User: The target is a bacterial GIY-YIG domain-containing protein.

Target sequence: MKYSYALLREGHREFYIGSTGDLRERLQQHNKGQVRSTAYRRPLRLIYYEGCLSVEDARRRERYLKTGRGGRYLKQRLASWIFEIQSNKLERH

Starting minibinder: MEEKQLLAKEVLQEAAEIYPEFKEAIDAFIEEFLKNPEGGEQILKAEHEGKRLTIKARLEGNYVTVAPASEPVQ

Structure prediction before any mutation:
């Protein structure tokens, strides 16, 4: 029911971490510049999301993903994926 | 009825809401994922009308994690 998610600005390696009860609507808000923390960091790409069985676990996951350890987890989980996206952009040269 | 299977179905169906042009492929992927939801990472690769979507998904303890990527094709 509640989702934690990560967005990546194309060409950058830093993640924006958020949570929402409606992921599709929240992504639209980000893309329209209606979220102050990301309004000047567009365009953003959804690269990760997760759902869990309980609200308390979801809150714990959001806190974890916002830490340095959580960021390392995402980079390791998504490393080949992030590299592939960035390589496709470079290969267009 | 397993709570983890219901969680996986709900979380992966969110991808069909985000990428509606891939709904048929995502629904088929969900059926396959639910056959063995604790079997590790499963990957969907789909193409529809010049767009590609890759989804990596797995059940990790009490949460389902999804790593989607879509690319517009010129």
């Amino acid at each position: 029911m509640k989702y934690s998610y990560a967005l990546l600005r194309e060409g950058h390696r830093e993640f924006y971490i958020g949570s929402t009860g409606d992921l599709r609507e929240r992504l639209q808000q980000h893309n329209k510049g209606q979220v102050r923390s990301t309004a000047y960091r567009r365009p953003l790409r959804l690269i990760y999301y997760e759902g869990c069985l309980s609200v308390e676990d979801a809150r714990r996951r959001e806190r974890y993903l916002k830490t340095g350890r959580g960021g390392r987890y995402l980079k390791q989980r998504l490393a080949s994926w992030i590299f592939e996206i960035q390589s496709n952009k470079l290969e267009r040269h | 009825m397993e709570e983890k299977q219901l969680l996986a179905k709900e979380v992966l169906q969110e991808a069909a809401e985000i990428y509606p042009e891939f709904k048929e492929a995502i629904d088929a992927f969900i059926e396959e994922f639910l056959k063995n939801p604790e079997g590790g990472e499963q990957i969907l690769k789909a193409e529809h009308e010049g767009k590609r979507l890759t989804i990596k998904a797995r059940l990790e303890g009490n949460y389902v994690t999804v790593a989607p990527a879509s690319e517009p094709v010129q």

Advisor: All structures and binding outcomes here are computed predictions, not measurements.

User: What happens in the first trial, with valine in place of the binder's Leu12 and glutamine in place of its Arg58?

Advisor: Predicted affinity is about the same, so neither edit is kept. Position 12 only grazes target Tyr49 either way. Glutamine removes a positive charge beside target Arg77 but also gives up most of that contact, and the effects may cancel.

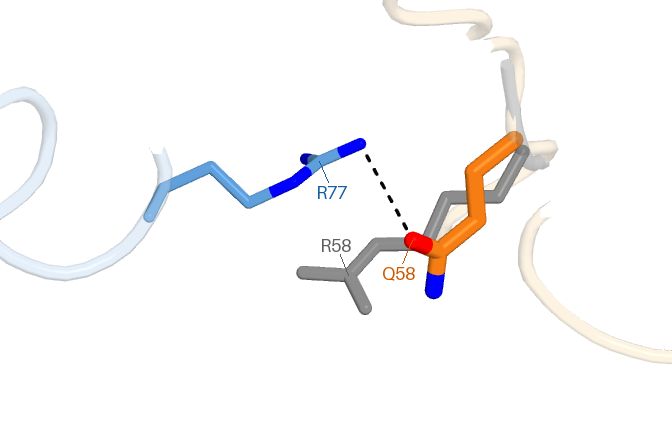
Glutamine in place of Arg58 near target Arg77, with the old side chain gray, the new one orange and the target blue. The close-ups each come from a single predicted structure, whose polar contacts are dashed; the text goes by what most predictions agree on, which may be fewer bonds.

User: And threonine in place of Glu17, with tyrosine in place of Val66?

Advisor: Predicted affinity is far lower, and the starting design stays. Val66 lies against target Tyr49 and pairs with it backbone to backbone; tyrosine loses both interactions, perhaps because its bulk disrupts the strand pairing. Threonine also gives up a salt bridge to target Arg24, so either edit could contribute.

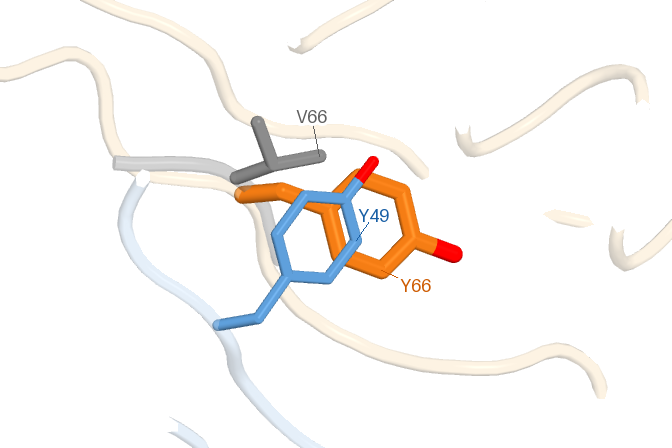
Tyrosine in place of Val66, with target Tyr49.

User: What about leucine in place of Ala57 and serine in place of Thr65?

Advisor: This leaves predicted affinity essentially unchanged, and both are dropped. Position 57 remains marginal to the interface. Serine keeps threonine's contact with target Tyr48 and hydrogen bond to Arg77, though not its packing against Glu50, so the smaller side chain seems sufficient.

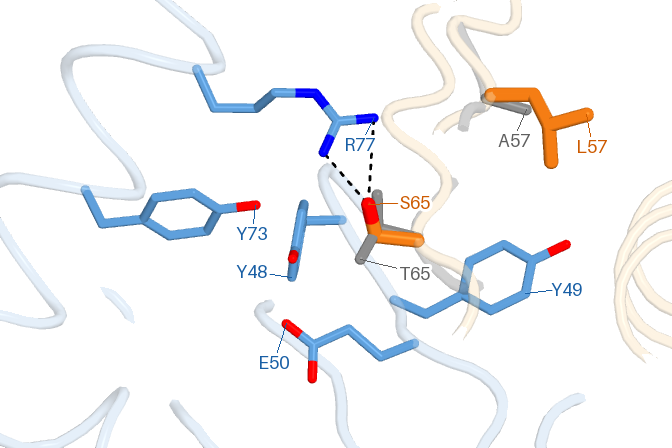
Serine in place of Thr65 and leucine in place of Ala57, with target Tyr48, Glu50 and Arg77.

User: Lysine in place of Glu17 and valine in place of Ser70?

Advisor: Predicted affinity is higher, making this the best design so far. Lysine rests against target Arg24 where glutamate forms a salt bridge, and position 70 loses a backbone hydrogen bond to target Arg45. These contacts do not explain the gain, and neither edit can be credited alone.

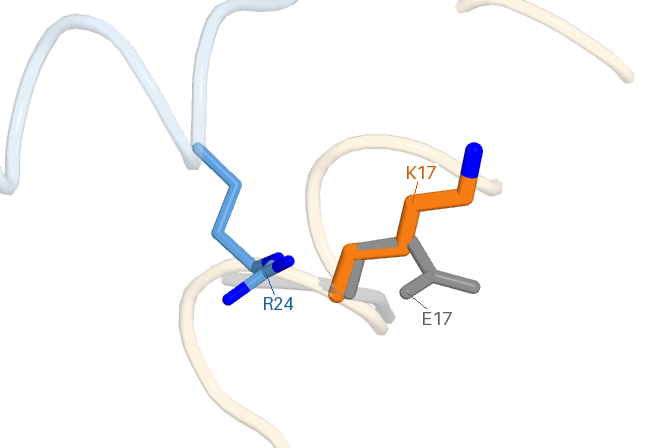
Lysine in place of Glu17, with target Arg24.

User: From there, what about phenylalanine in place of both Leu7 and Glu14?

Advisor: The pair gives much lower predicted affinity and is discarded. The ring at 14 cannot make glutamate's hydrogen bonds to target Tyr3 and the backbone of Leu23 and Arg24. Both rings find contacts, but binder Lys17 and Ile18 lose packing around target Arg24, suggesting that the added bulk unseats the helix.

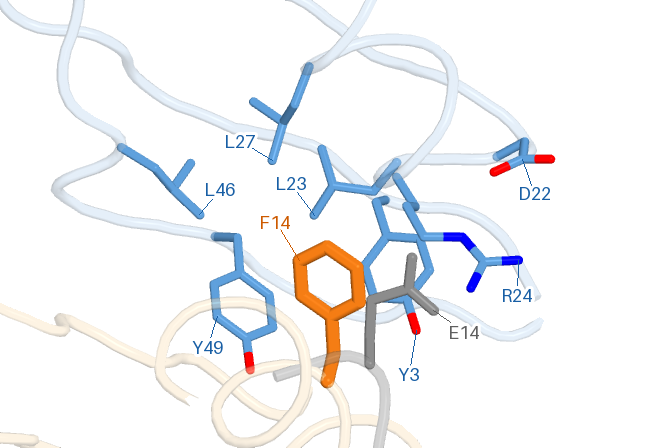
Phenylalanine in place of Glu14, with target Tyr3, Leu23, Arg24 and Tyr49.

User: Glutamine in place of Arg58, now with isoleucine in place of Pro68?

Advisor: There is no real change in predicted affinity, so neither is adopted. Unlike proline, isoleucine has a backbone NH, and it adds a backbone hydrogen bond with target Ile47. Meanwhile, position 58 loses most contact with target Arg77, and the binder's helix loses contacts with target Arg24, possibly offsetting that bond.

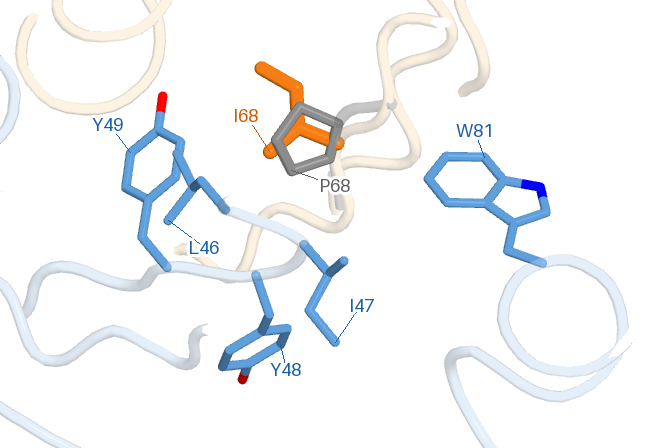
Isoleucine in place of Pro68, with target Leu46, Ile47 and Tyr49.

User: How about glutamate in place of Arg58 and leucine in place of Ala69?

Advisor: Predicted affinity holds level, and the best design so far stands. Glutamate might be expected to attract target Arg77, but it hardly reaches it. Leucine lies against target Trp81, as alanine already does.

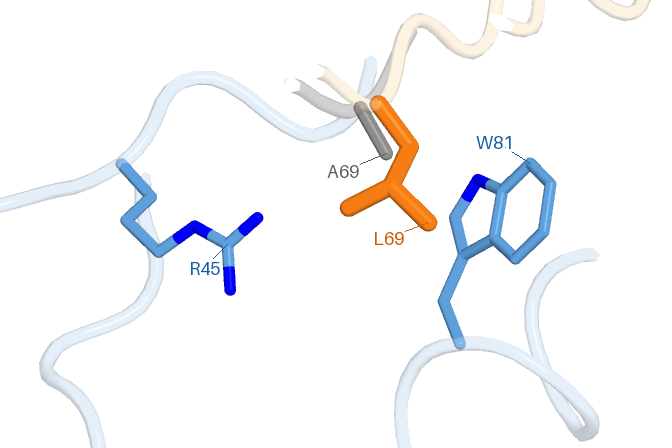
Leucine in place of Ala69, with target Arg45 and Trp81.

User: Phenylalanine in place of Val66, together with isoleucine in place of Pro68?

Advisor: Here predicted affinity is lower, so both are set aside. Phenylalanine keeps the backbone pairing with target Tyr49, and isoleucine again bonds to target Ile47, but the binder's helix loses contacts with target Cys52 and Arg24. Since Ile68 is tolerated in an earlier trial, the ring at 66 is the likelier cause.

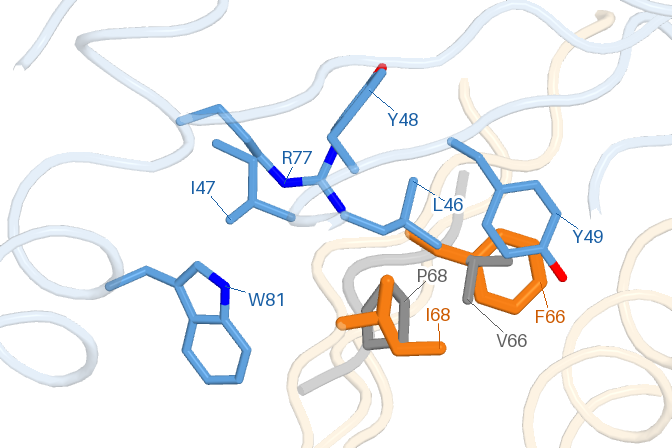
Isoleucine in place of Pro68 and phenylalanine in place of Val66, with target Leu46, Ile47 and Tyr49.

User: What does glutamine in place of both Glu41 and Ala67 do?

Advisor: It gives higher predicted affinity, and both edits carry forward. Where Ala67 only skims the surface, glutamine reaches target Leu78 and Trp81. Binder Lys56 also gains contact with that tryptophan, and binder Ala69 with target Ile85. Position 41 loses its salt bridge to target Arg77, so fuller packing on this target helix is a plausible explanation, though the edits are not separated.

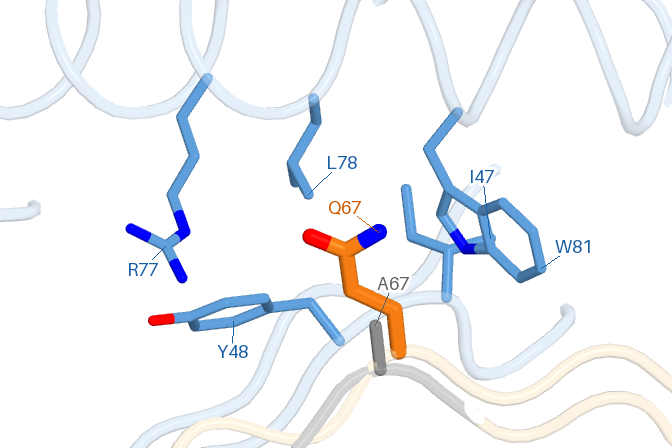
Glutamine in place of Ala67, with target Leu78 and Trp81.

User: Next, glutamine in place of Thr65 and methionine in place of Gln67?

Advisor: Predicted affinity is similar, and neither is retained. Position 65 trades a hydrogen bond to target Arg77 for one to Tyr48. Methionine keeps the contacts with target Leu78 and Trp81 and adds Tyr48, suggesting that reach matters more than polarity at 67.

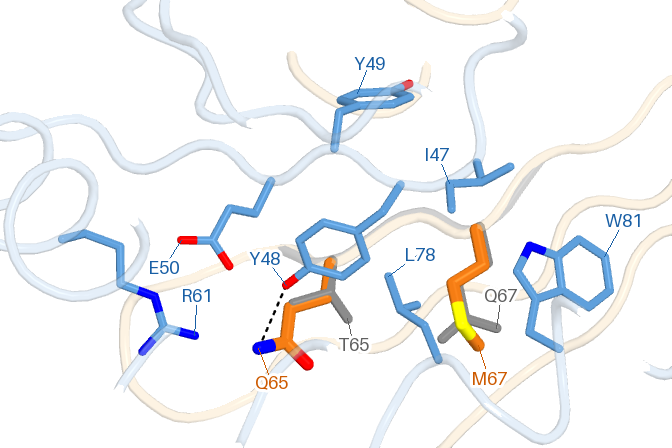
Glutamine in place of Thr65 and methionine in place of Gln67, with target Tyr48, Leu78 and Trp81.

User: Aspartate in place of Glu10 and histidine in place of Lys45?

Advisor: With predicted affinity about equal, the design stays as it is. The shorter aspartate loses glutamate's contact with target Met1 and its backbone hydrogen bond to Tyr3, apparently at little cost. Binder position 45 has no lasting target contact in either form.

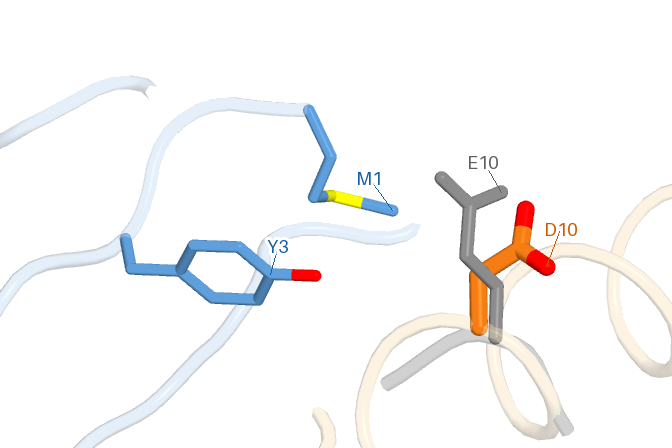
Aspartate in place of Glu10, with target Met1 and Tyr3.

User: What about alanine in place of Glu14 and valine in place of Gln67?

Advisor: Predicted affinity comes out lower, and the edits are dropped. Alanine still touches target Tyr3 and Tyr49 but loses the hydrogen bonds and the packing against Leu23. Valine meets target Arg77 and Leu78 but misses Trp81, and binder Lys56 loses its hold on target Trp81 and Glu84. Either shortened side chain could be responsible.

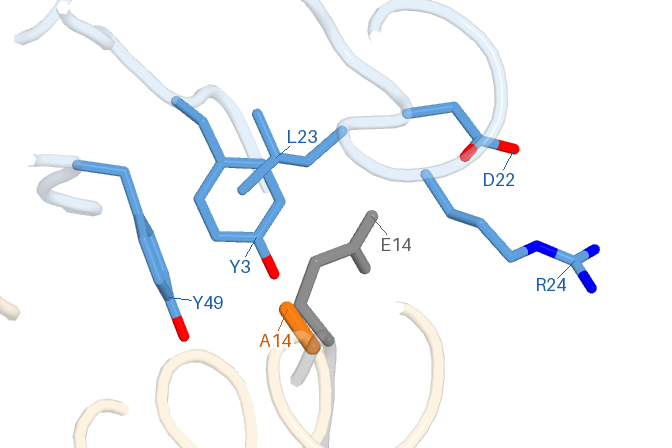
Alanine in place of Glu14, with target Tyr3, Leu23 and Tyr49.

User: Valine in place of Lys4 and lysine in place of Leu7?

Advisor: Predicted affinity hardly moves, so neither is kept. Position 4 loses most of its contact with target Leu53. Lysine at 7 preserves leucine's contacts with target Met1 and Leu53, probably through its hydrocarbon stem, and adds a hydrogen bond to the Leu53 backbone.

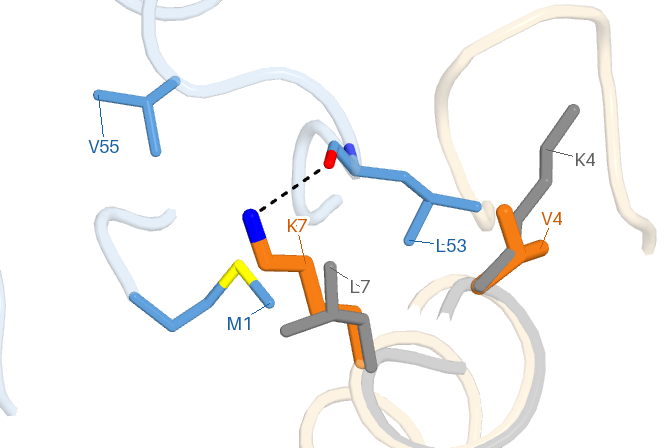
Lysine in place of Leu7 and valine in place of Lys4, with target Met1 and Leu53.

User: And phenylalanine in place of Leu12, with leucine in place of Glu14?

Advisor: Again predicted affinity is comparable, and the best design so far remains. Phe12 makes no stable target contact. Leucine at 14 loses glutamate's hydrogen bonds but still fits against target Tyr3, Leu23 and Tyr49. It also removes a negative charge near target Asp22, which may compensate.

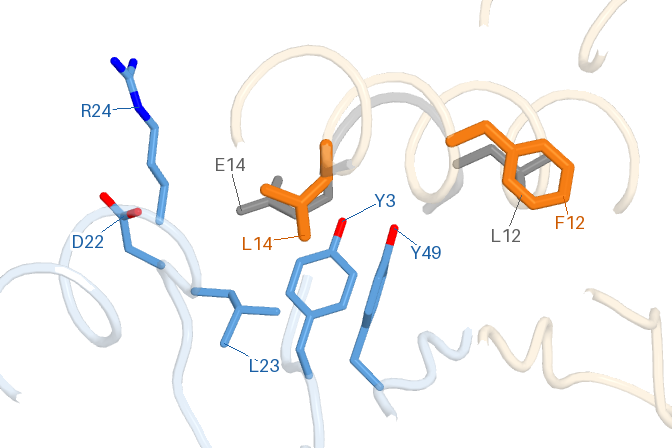
Leucine in place of Glu14 and phenylalanine in place of Leu12, with target Tyr3, Asp22, Leu23 and Tyr49.

User: Serine in place of Glu2 and isoleucine in place of Glu10?

Advisor: This trial has higher predicted affinity, and both edits are kept. Position 2 has no persistent target contact before or after. Isoleucine retains the contact with target Met1 and loses the backbone hydrogen bond to Tyr3. A nonpolar neighbor may suit methionine, but the contacts give no clear explanation.

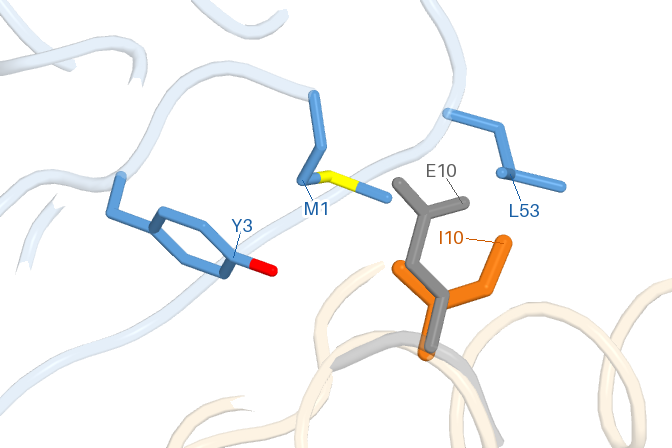
Isoleucine in place of Glu10, with target Met1 and Tyr3.

User: How about isoleucine in place of Glu14 and alanine in place of Gln67?

Advisor: Predicted affinity is lower, so neither carries forward. Isoleucine keeps glutamate's packing partners without its hydrogen bond to target Leu23, much like the tolerated leucine. Alanine gives up the packing against target Leu78 and Trp81. That points toward position 67, although isoleucine's branching could also matter.

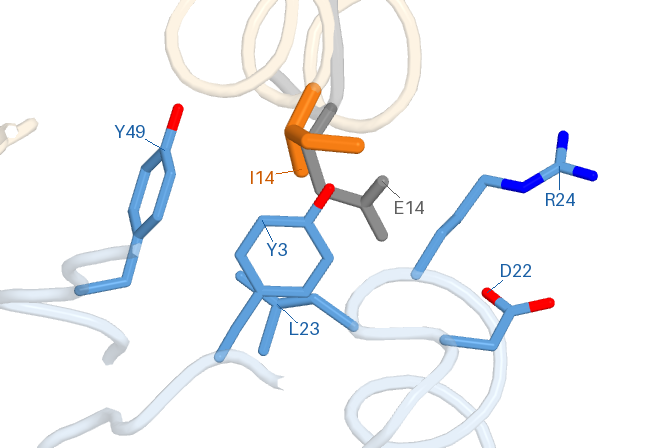
Isoleucine in place of Glu14, with target Tyr3, Leu23 and Tyr49.

User: Glutamate in place of Tyr63 and methionine in place of Val66?

Advisor: The result is lower predicted affinity, and both are discarded. Glutamate gains a salt bridge to target Arg61, but sits near the target's negative Glu50 and loses tyrosine's hydrogen bond to the Asp57 backbone. Methionine keeps valine's interactions with target Tyr49. Charge repulsion, the lost bond or extra bulk at 66 might each contribute.

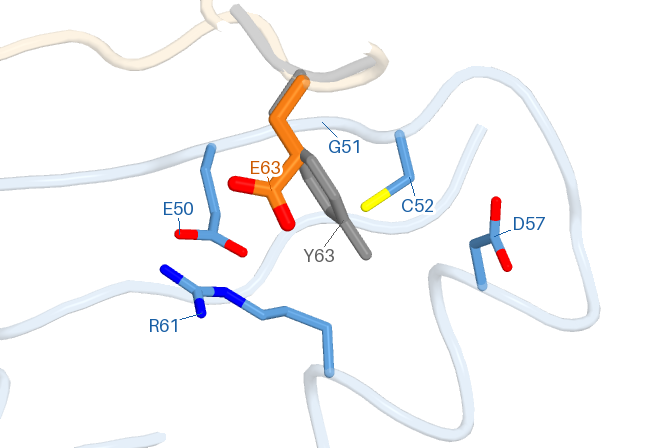
Glutamate in place of Tyr63, with target Glu50, Asp57 and Arg61.

User: Which design is best overall?

Advisor: It has serine in place of Glu2, isoleucine in place of Glu10, lysine in place of Glu17, glutamine in place of both Glu41 and Ala67, and valine in place of Ser70. Its predicted affinity is far higher than the starting design's, and its interface is modelled with confidence.

Its sequence: MSEKQLLAKIVLQEAAKIYPEFKEAIDAFIEEFLKNPEGGQQILKAEHEGKRLTIKARLEGNYVTVQPAVEPVQ

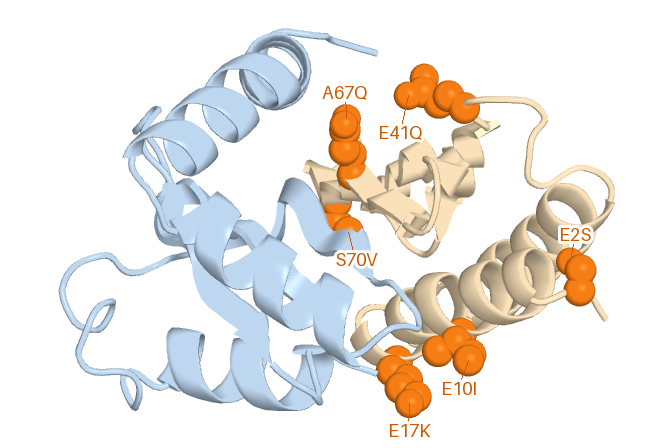
The final complex, with the target pale blue, the binder pale orange and side chains that differ from the start as orange spheres.

User: What does this target want from a binder?

Advisor: The predictions favor a binder strand that pairs with the target's, through backbone bonds from Val64 and Val66 to target Gly51 and Tyr49. They favor compact valine at 66 and a long side chain at 67, glutamine or methionine, that reaches target Leu78 and Trp81. Tyr63 covers target Cys52 and Arg61, while position 65 accepts several hydrogen-bonding residues.

On the binder's helix, Leu7, Ile10, Val11 and Ile18 supply nonpolar contacts with target residues including Leu53, Met1, Tyr49 and Leu23. Position 14 appears to suit glutamate or leucine, nestled among target Tyr3, Leu23 and Tyr49.

The predictions argue against larger residues at 66, short ones at 67, phenylalanines at 7 and 14 together, and possibly glutamate at 63. Salt bridges are a poor guide, since designs can lose one and gain predicted affinity. Because the edits come in pairs, these preferences for single positions remain inferences.